# Designing a minibinder for a Geoglobus methyltransferase domain

The target was a methyltransferase domain from Geoglobus.

Target sequence: MGILEKFEQFEGEGARRYDRAVSRFSFILYWHALRDLKRIGVKGKYLEAGCGPGILAVRVAKELGVEVVAFDISGSMVEIARKRARDAGVSVRFVVGDVERDYFGEFDVVYSTFSLHHWENPEKGLENLWRMVKAGGVLYILDARREGFVGHGLSFYEFKSFFENLENAGKIEVRRRFPLMVSGIAVKEV

Starting minibinder: MKLTKSELSAFARIQDLTVEAIKNDDFGPDGKVTVIVKDVSPETLSKFLEISSGDDLNLEVILEN

Structure prediction before any mutation:
Amino acid sequence: MGILEKFEQFEGEGARRYDRAVSRFSFILYWHALRDLKRIGVKGKYLEAGCGPGILAVRVAKELGVEVVAFDISGSMVEIARKRARDAGVSVRFVVGDVERDYFGEFDVVYSTFSLHHWENPEKGLENLWRMVKAGGVLYILDARREGFVGHGLSFYEFKSFFENLENAGKIEVRRRFPLMVSGIAVKEV
Amino acid sequence: MKLTKSELSAFARIQDLTVEAIKNDDFGPDGKVTVIVKDVSPETLSKFLEISSGDDLNLEVILEN
Repeated sequence: MGILEKFEQFEGEGARRYDRAVSRFSFILYWHALRDLKRIGVKGKYLEAGCGPGILAVRVAKELGVEVVAFDISGSMVEIARKRARDAGVSVRFVVGDVERDYFGEFDVVYSTFSLHHWENPEKGLENLWRMVKAGGVLYILDARREGFVGHGLSFYEFKSFFENLENAGKIEVRRRFPLMVSGIAVKEV
Repeated sequence: MKLTKSELSAFARIQDLTVEAIKNDDFGPDGKVTVIVKDVSPETLSKFLEISSGDDLNLEVILEN
């Protein structure tokens, strides 16, 4: 059971503390992701898998100056994300989609944050995302490690093994990230 | 590793304090984040440091009991 999942059970005062804790946790996710994507420095077309309410997608489009397509399985989340982009005056294409089944074309960067541990079959989802990475493109994943008490998703070593076995991957980086997260970067060979 | 409810609560408190420090740009000269936590045993802190080993943060936790 992850730390944030434990807080989901509270009401009243617990709910207010939960809201503050979730806000701080969302900060650290975006802090890692934006720093990593800026360091990767790839220009072109980006795909975000599991965009939720679109906070990161809008920030990536705005701060990196790249074209972003983003999807989430929840139509409700996609509607929230579209409103967020409109309110911010930022152009992002949001669609409803399933990471395990849907194909959106090829992208220079495919990325996902804090979504993988919710997928029914994380390896199938990762393989589908890899198909959408162009030759010379990048896959970036940041998620909770299963041993971080989330109860599902991939452990650090399962993450590392998956990335190391990607077909036609040249450069690979898998790191533990504070708190109890893991990131993976893979560059697809030309 | 199996953890008690109390140990998980302590882990959450340490992590929350650490994230707050990062959010407030409270880094020392060497990028070190220092947090002070109450009501955490040395044994519980040792478990926290073990499970967090290799995480990409220069973190110092000081017990104030």

All structures and binding outcomes here came from computation, and none was measured in an experiment.

## Helix 2 and the loop after it

Trial 1 made the swaps I51L+S52V in the binder's second helix, and predicted affinity increased. Ser52 had only grazed the target's Leu180, whereas Val52 nestled against both Leu180 and Phe178. Leu51 kept its predecessor's backbone hydrogen bond to target Arg145 but gave up contact with Leu180. Putting a nonpolar side chain beside a greasy patch probably helped, though neither swap was tested alone. This design became the baseline, the running best on which further swaps were made.

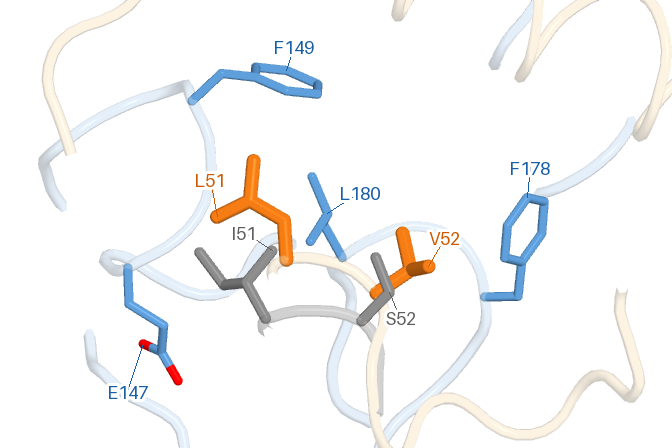
I51L+S52V near target Phe149, Phe178 and Leu180, with old side chains in gray, new ones in orange and target residues in blue. Each close-up shows one of several predicted models, with close polar atoms joined by dashes; some don't hold up in repeat predictions, and the text doesn't count them.

With V19A+D55P in trial 2, predicted affinity decreased sharply. The binder's Val19 had rested on target Ile28, while its Asp55 had formed a salt bridge with target Arg145 and a hydrogen bond to the backbone of Leu180. Proline cannot supply either side-chain interaction, and it restricts a loop's shape. That may explain the loss, but the variant could not be placed reliably on the target, so its contacts were unknown. The baseline stayed.

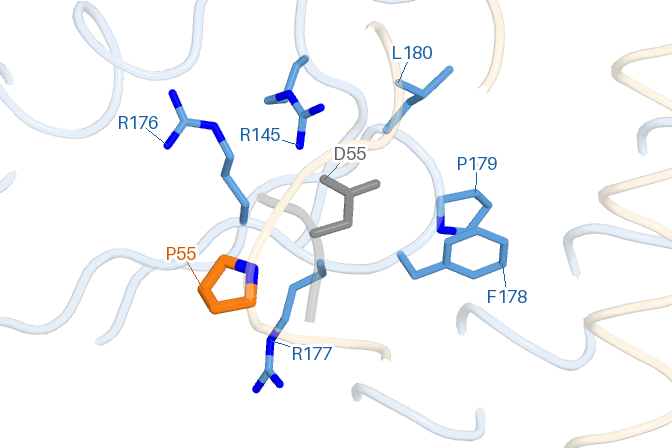
D55P, overlaid on the earlier design's pose, near target Arg145, Phe178 and Leu180.

## The two helices

Trial 3 introduced L8K+A12M in helix 1 and increased predicted affinity. Position 8 had no lasting contact before or after. Ala12 had none either, but the longer, flexible methionine reached the target's Phe149, a plausible source of the gain. A salt bridge also appeared between binder Glu20 and target Arg24. Both swaps were carried forward.

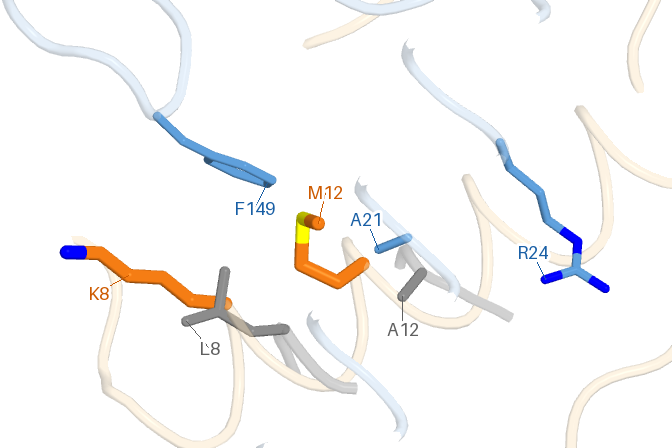
L8K+A12M with target Ala21, Arg24 and Phe149.

The pair V19A+V52M decreased predicted affinity in trial 4. Met52 added target Pro179 to the Phe178 and Leu180 contacts that valine had made. Ala19 still met target Ile28 but no longer Arg24, and the binder's Glu20 lost its salt bridge to that arginine. A looser hold on Arg24 may have outweighed the new nonpolar contacts in this combination, which was discarded.

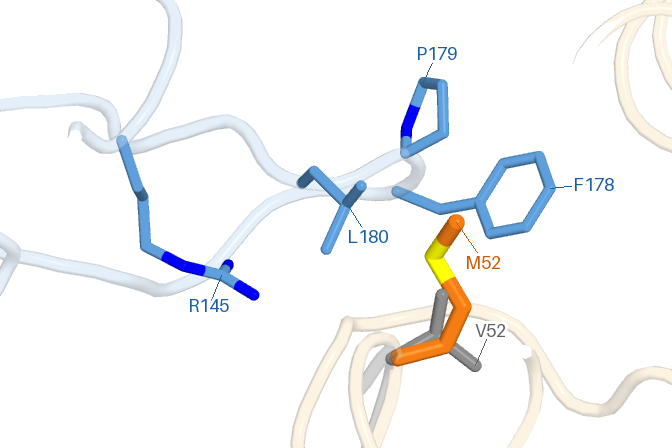
V52M beside target Phe178, Pro179 and Leu180.

## The acidic loop and the middle of helix 1

In trial 5, F11V+D56Q brought a large decrease in predicted affinity. Val11 still touched target Phe149, as phenylalanine had. In the loop, binder Asp56 had made a salt bridge with target Arg177 and a hydrogen bond to the Phe178 backbone, while Gln56 merely brushed Arg175 and Arg176. Removing a negative charge beside this run of target arginines was the likelier cause. Neither swap was kept.

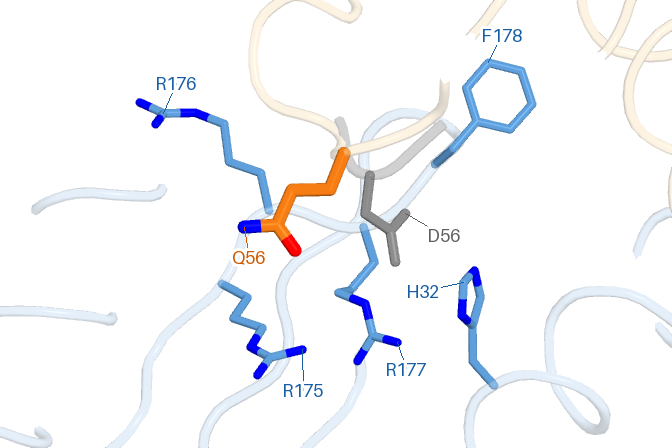
D56Q among target Arg175, Arg176, Arg177 and Phe178.

Trial 6 combined Q15I+D26E+V52M and left predicted affinity about the same. Ile15 lay against target Pro179 just as glutamine had, and binder position 26 stayed out of steady contact. Met52 again reached Pro179, while binder Leu51 lost its backbone hydrogen bond to target Arg145. Small gains and losses may have cancelled, and the baseline was retained.

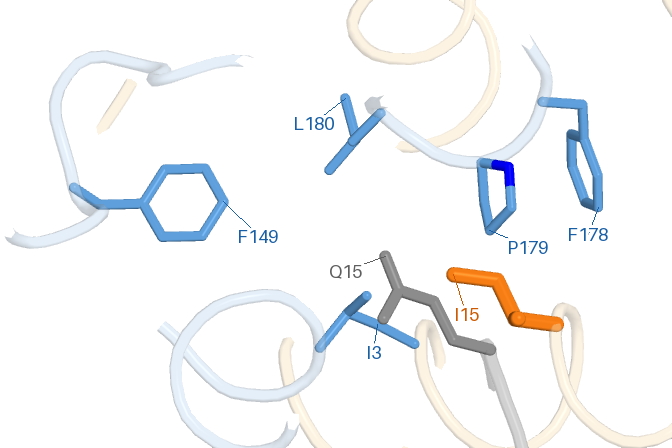
Q15I near target Phe149, Phe178 and Pro179.

After V19F+L57K in trial 7, predicted affinity decreased steeply. Binder Leu57 had leaned on target Phe178. Lys57 left that ring and found a salt bridge with target Glu173, but also sat near the like charge of Arg175. The bulky Phe19 spread beyond target Arg24 and Ile28 to Phe178 and Pro179. The whole binder shifted, losing contacts with target Phe149. Crowding at position 19, the charge at 57 or both could have been responsible, and the pair was dropped.

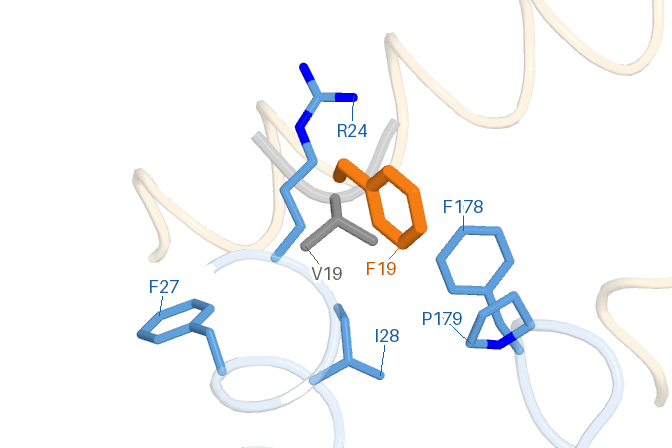
V19F with target Arg24, Ile28, Phe178 and Pro179.

Trial 8 tested F11L+D56A, and predicted affinity decreased by a wide margin. Leu11 preserved the contact with target Phe149, but Ala56 only skimmed target Arg176, without aspartate's salt bridge or hydrogen bond. The resemblance to trial 5 pointed toward Asp56, although both trials also replaced the binder's Phe11. The baseline stood.

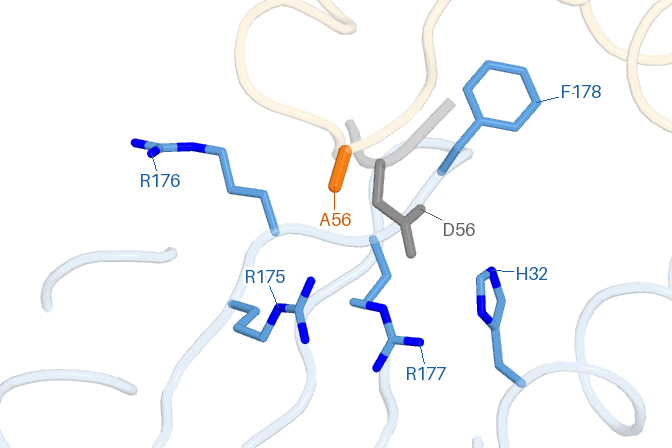
D56A beside target Arg176, Arg177 and Phe178.

## Along helix 1

R13H+Q15L, in trial 9, made no appreciable difference to predicted affinity. Binder position 13 had no steady partner in either form. Leu15 touched target Phe25 and Phe178 as well as glutamine's partner Pro179, and other contacts appeared, including binder Met12 with target Phe7. The contacts did not explain why this broader footprint brought no benefit. The swaps were not adopted.

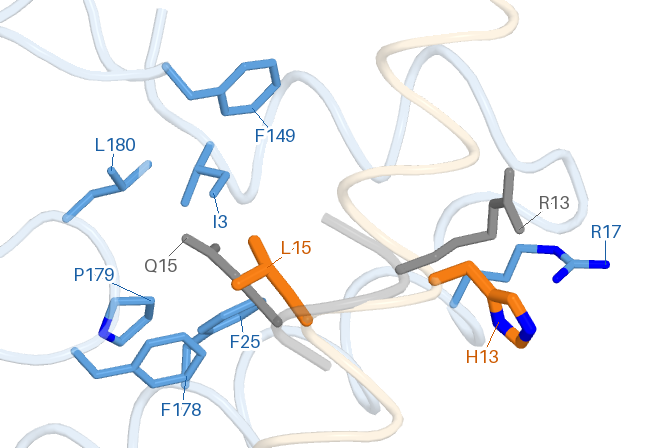
R13H+Q15L with target Phe25, Phe178 and Pro179.

Trial 10 applied Q15I+D16A+V19A, which increased predicted affinity. Ile15 spanned target Phe149 and Pro179, where glutamine had met only the proline. Ala16 gave up aspartate's salt bridge to target Arg24 but stayed against that residue, and Ala19 kept valine's contacts with Arg24 and Ile28. Elsewhere, binder Ile22 traded target Ile28 for Phe27, and binder Leu59 reached target Phe178.

Smaller side chains may have let the helix settle more comfortably. Yet Q15I and V19A had each appeared in combinations that brought no gain, so the benefit could have come from D16A or from the swaps acting together. All three entered the baseline.

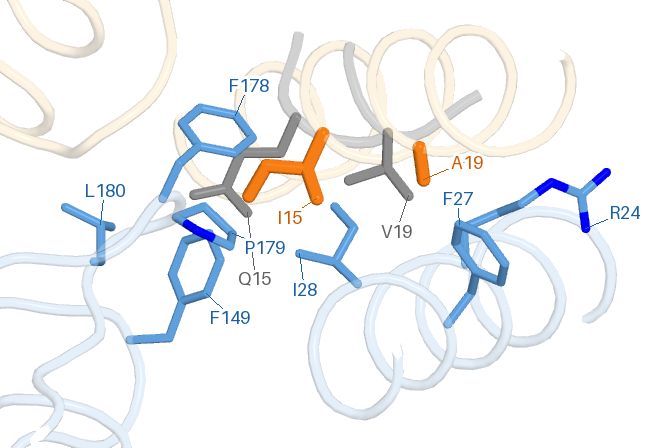
Q15I+V19A near target Arg24, Ile28, Phe149 and Pro179.

With E7D+K8V in trial 11, predicted affinity increased. Binder position 7 remained without a steady contact, but Val8 found the target's Phe7, which lysine had not engaged. The binder's Met12 moved from target Phe149 to Leu4 and Phe7. A small hydrophobic cluster against the target's N-terminal helix was a reasonable explanation, and both swaps were kept.

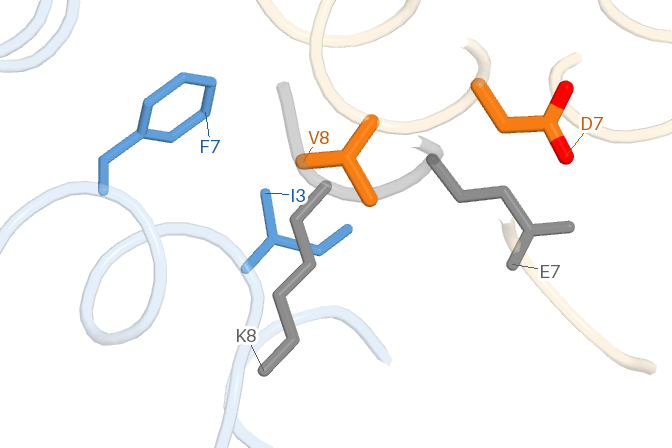
E7D+K8V beside target Ile3 and Phe7.

Trial 12, I22K+F27A, decreased predicted affinity greatly. Binder Ile22 had sat against the target's Phe27 and Trp31, and lysine held on to only the tryptophan. The binder's own Phe27, in a loop, lost its faint contact with Trp31 on becoming alanine. A charge probably suited this aromatic patch poorly, though removing a large ring might also have unsettled the binder's fold. The baseline was unchanged.

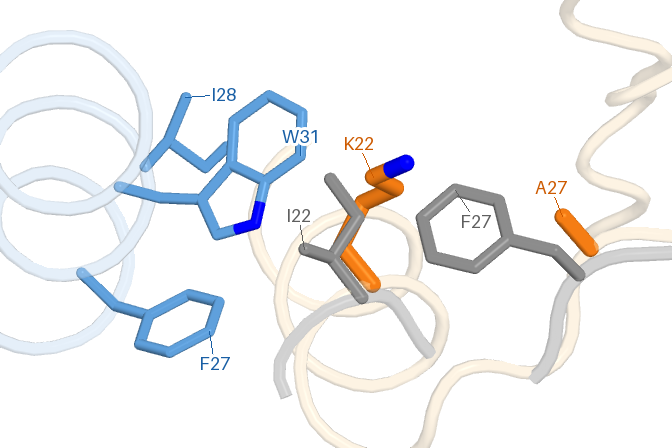
The binder swaps I22K+F27A with the target's Phe27, Ile28 and Trp31.

## Around the target's Phe178

T18F+G54Q+D56F produced a large decrease in predicted affinity in trial 13. Phe18 added target Ile28 and Trp31 to threonine's contact with Phe178, and Gln54 hydrogen-bonded to target Arg176, which glycine had hardly reached. Phe56, however, lost the salt bridges that aspartate made in this baseline with target Arg175 and Arg177, along with the bond to the Phe178 backbone. Binder Phe11 was left in place this time, strengthening the inference that Asp56 mattered. The variant was set aside.

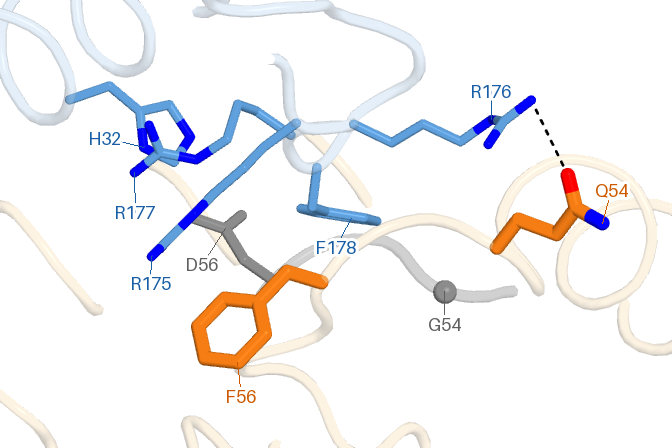
G54Q+D56F near target Arg175, Arg176, Arg177 and Phe178.

Trial 14 made F48H+D55S+L57I, and predicted affinity decreased heavily. Ser55 still touched target Phe178 but lacked aspartate's salt bridge to Arg145 and hydrogen bond to the Leu180 backbone. His48 lost phenylalanine's contact with Phe178, and binder Leu59 came away from that ring too. Ile57 kept leucine's hold on it and added target Trp31. Both the missing charge and the thinner cover over Phe178 could have contributed, and none of the swaps was retained.

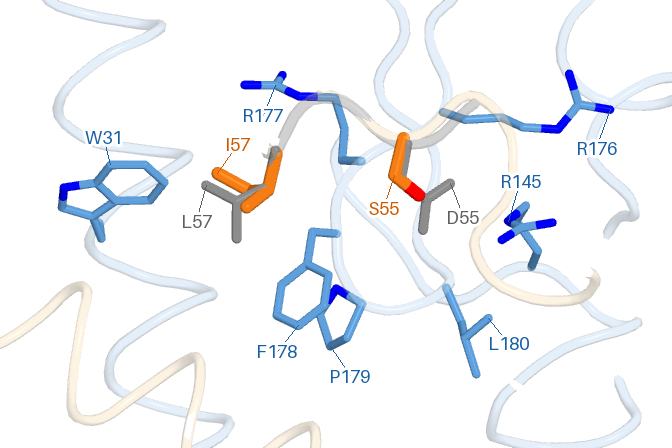
D55S+L57I with target Trp31, Arg145, Phe178 and Leu180.

## Helix 1 and strand 2

In trial 15, V8N+L59F decreased predicted affinity. Phe59, on the binder's second strand, met target Phe178 as leucine had. Asn8 lost valine's contact with target Phe7 and only grazed Lys6 and Phe149, while binder Met12 parted from target Leu4. The short polar side chain may have loosened that hydrophobic cluster, although a cost from Phe59 could not be excluded. The baseline held.

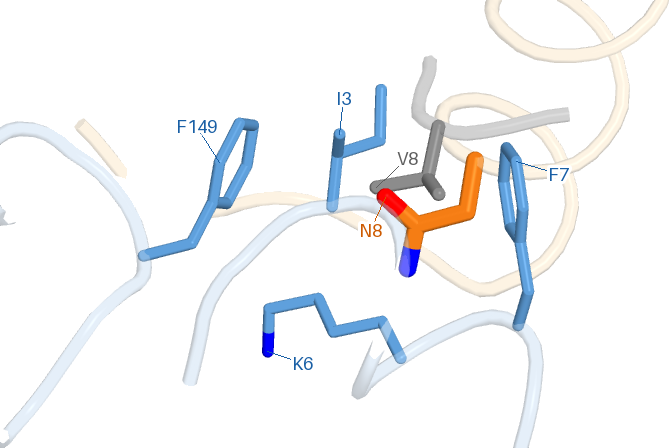
V8N among target Ile3, Lys6, Phe7 and Phe149.

Trial 16 paired V8R+S53A, with essentially no change in predicted affinity. Arg8 left target Phe7 but lay along Ile3 and Phe149 and hydrogen-bonded to the latter's backbone. Ala53 lost only serine's glancing contact with target Arg176. Arginine's long reach apparently made up for the missing valine contact, suggesting that position 8 need not be strictly nonpolar. Neither swap was carried forward.

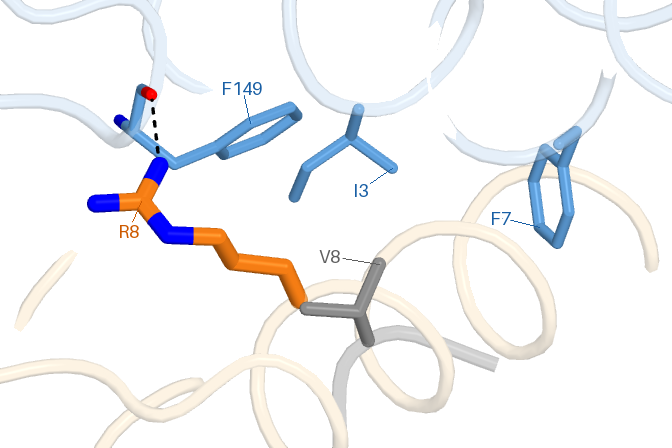
V8R near target Ile3, Phe7 and Phe149.

With T18V+A19V in trial 17, predicted affinity decreased. The local partners stayed the same: target Phe178 for position 18, and target Arg24 and Ile28 for position 19. Farther along the helix, binder Val8 lost target Phe7 and binder Met12 lost target Leu4. The valines may have nudged the helix enough to disturb those distant contacts, but their effects were not separated. Both were rejected.

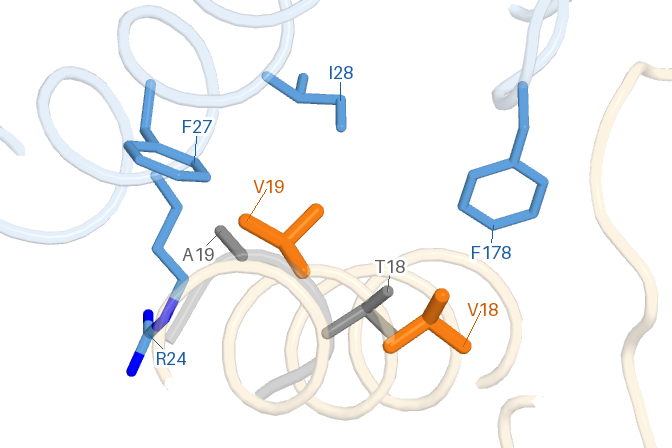
T18V+A19V with target Arg24, Ile28 and Phe178.

## The whole interface

The best design was the baseline established in trial 11, with predicted affinity far above the start and a confidently modelled interface. Relative to the starting sequence, it carried E7D+L8V+A12M+Q15I+D16A+V19A+I51L+S52V.

Final minibinder: MKLTKSDVSAFMRIIALTAEAIKNDDFGPDGKVTVIVKDVSPETLSKFLELVSGDDLNLEVILEN

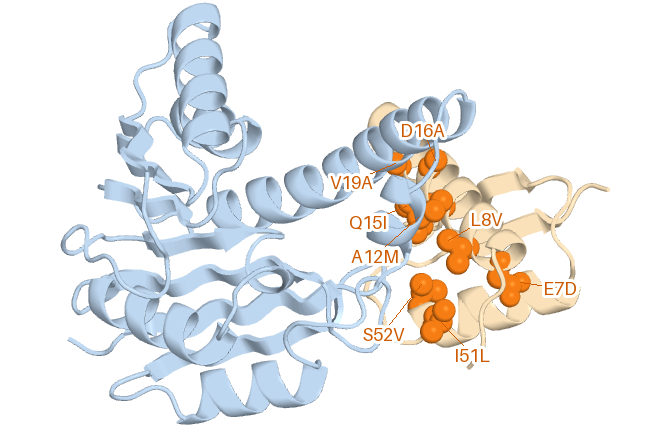
The final complex, with the target in pale blue, the binder in pale orange and side chains that differ from the start as orange spheres.

## What this target wants from a binder

Because swaps always came in groups, the preferences of single positions are inferences. The predictions most consistently favored aspartates at binder positions 55 and 56. Asp55 paired with target Arg145, Asp56 paired with target Arg175 and Arg177, and both hydrogen-bonded to the target's backbone. Every variant that replaced either had much lower predicted affinity.

Around those charges, the predictions favored mostly nonpolar cover for the target's Phe178, supplied by binder Thr18, Phe48, Val52, Leu57 and Leu59. On helix 1, they favored Val8 and Met12 against the target's N-terminal helix, Ile15 against target Phe149 and Pro179, and Ile22 against target Phe27 and Trp31. Small alanines at 16 and 19 suited the surface at target Arg24 and Ile28 when introduced with Ile15, while binder Glu20 supplied a salt bridge to that arginine.

The predictions disfavored combinations that put lysine at binder position 22 or 57, histidine at 48, asparagine at 8, or a bulky ring at 18 or 19. Extra contacts alone were a poor guide to predicted affinity, and in these trials they never made up for losing an aspartate at 55 or 56.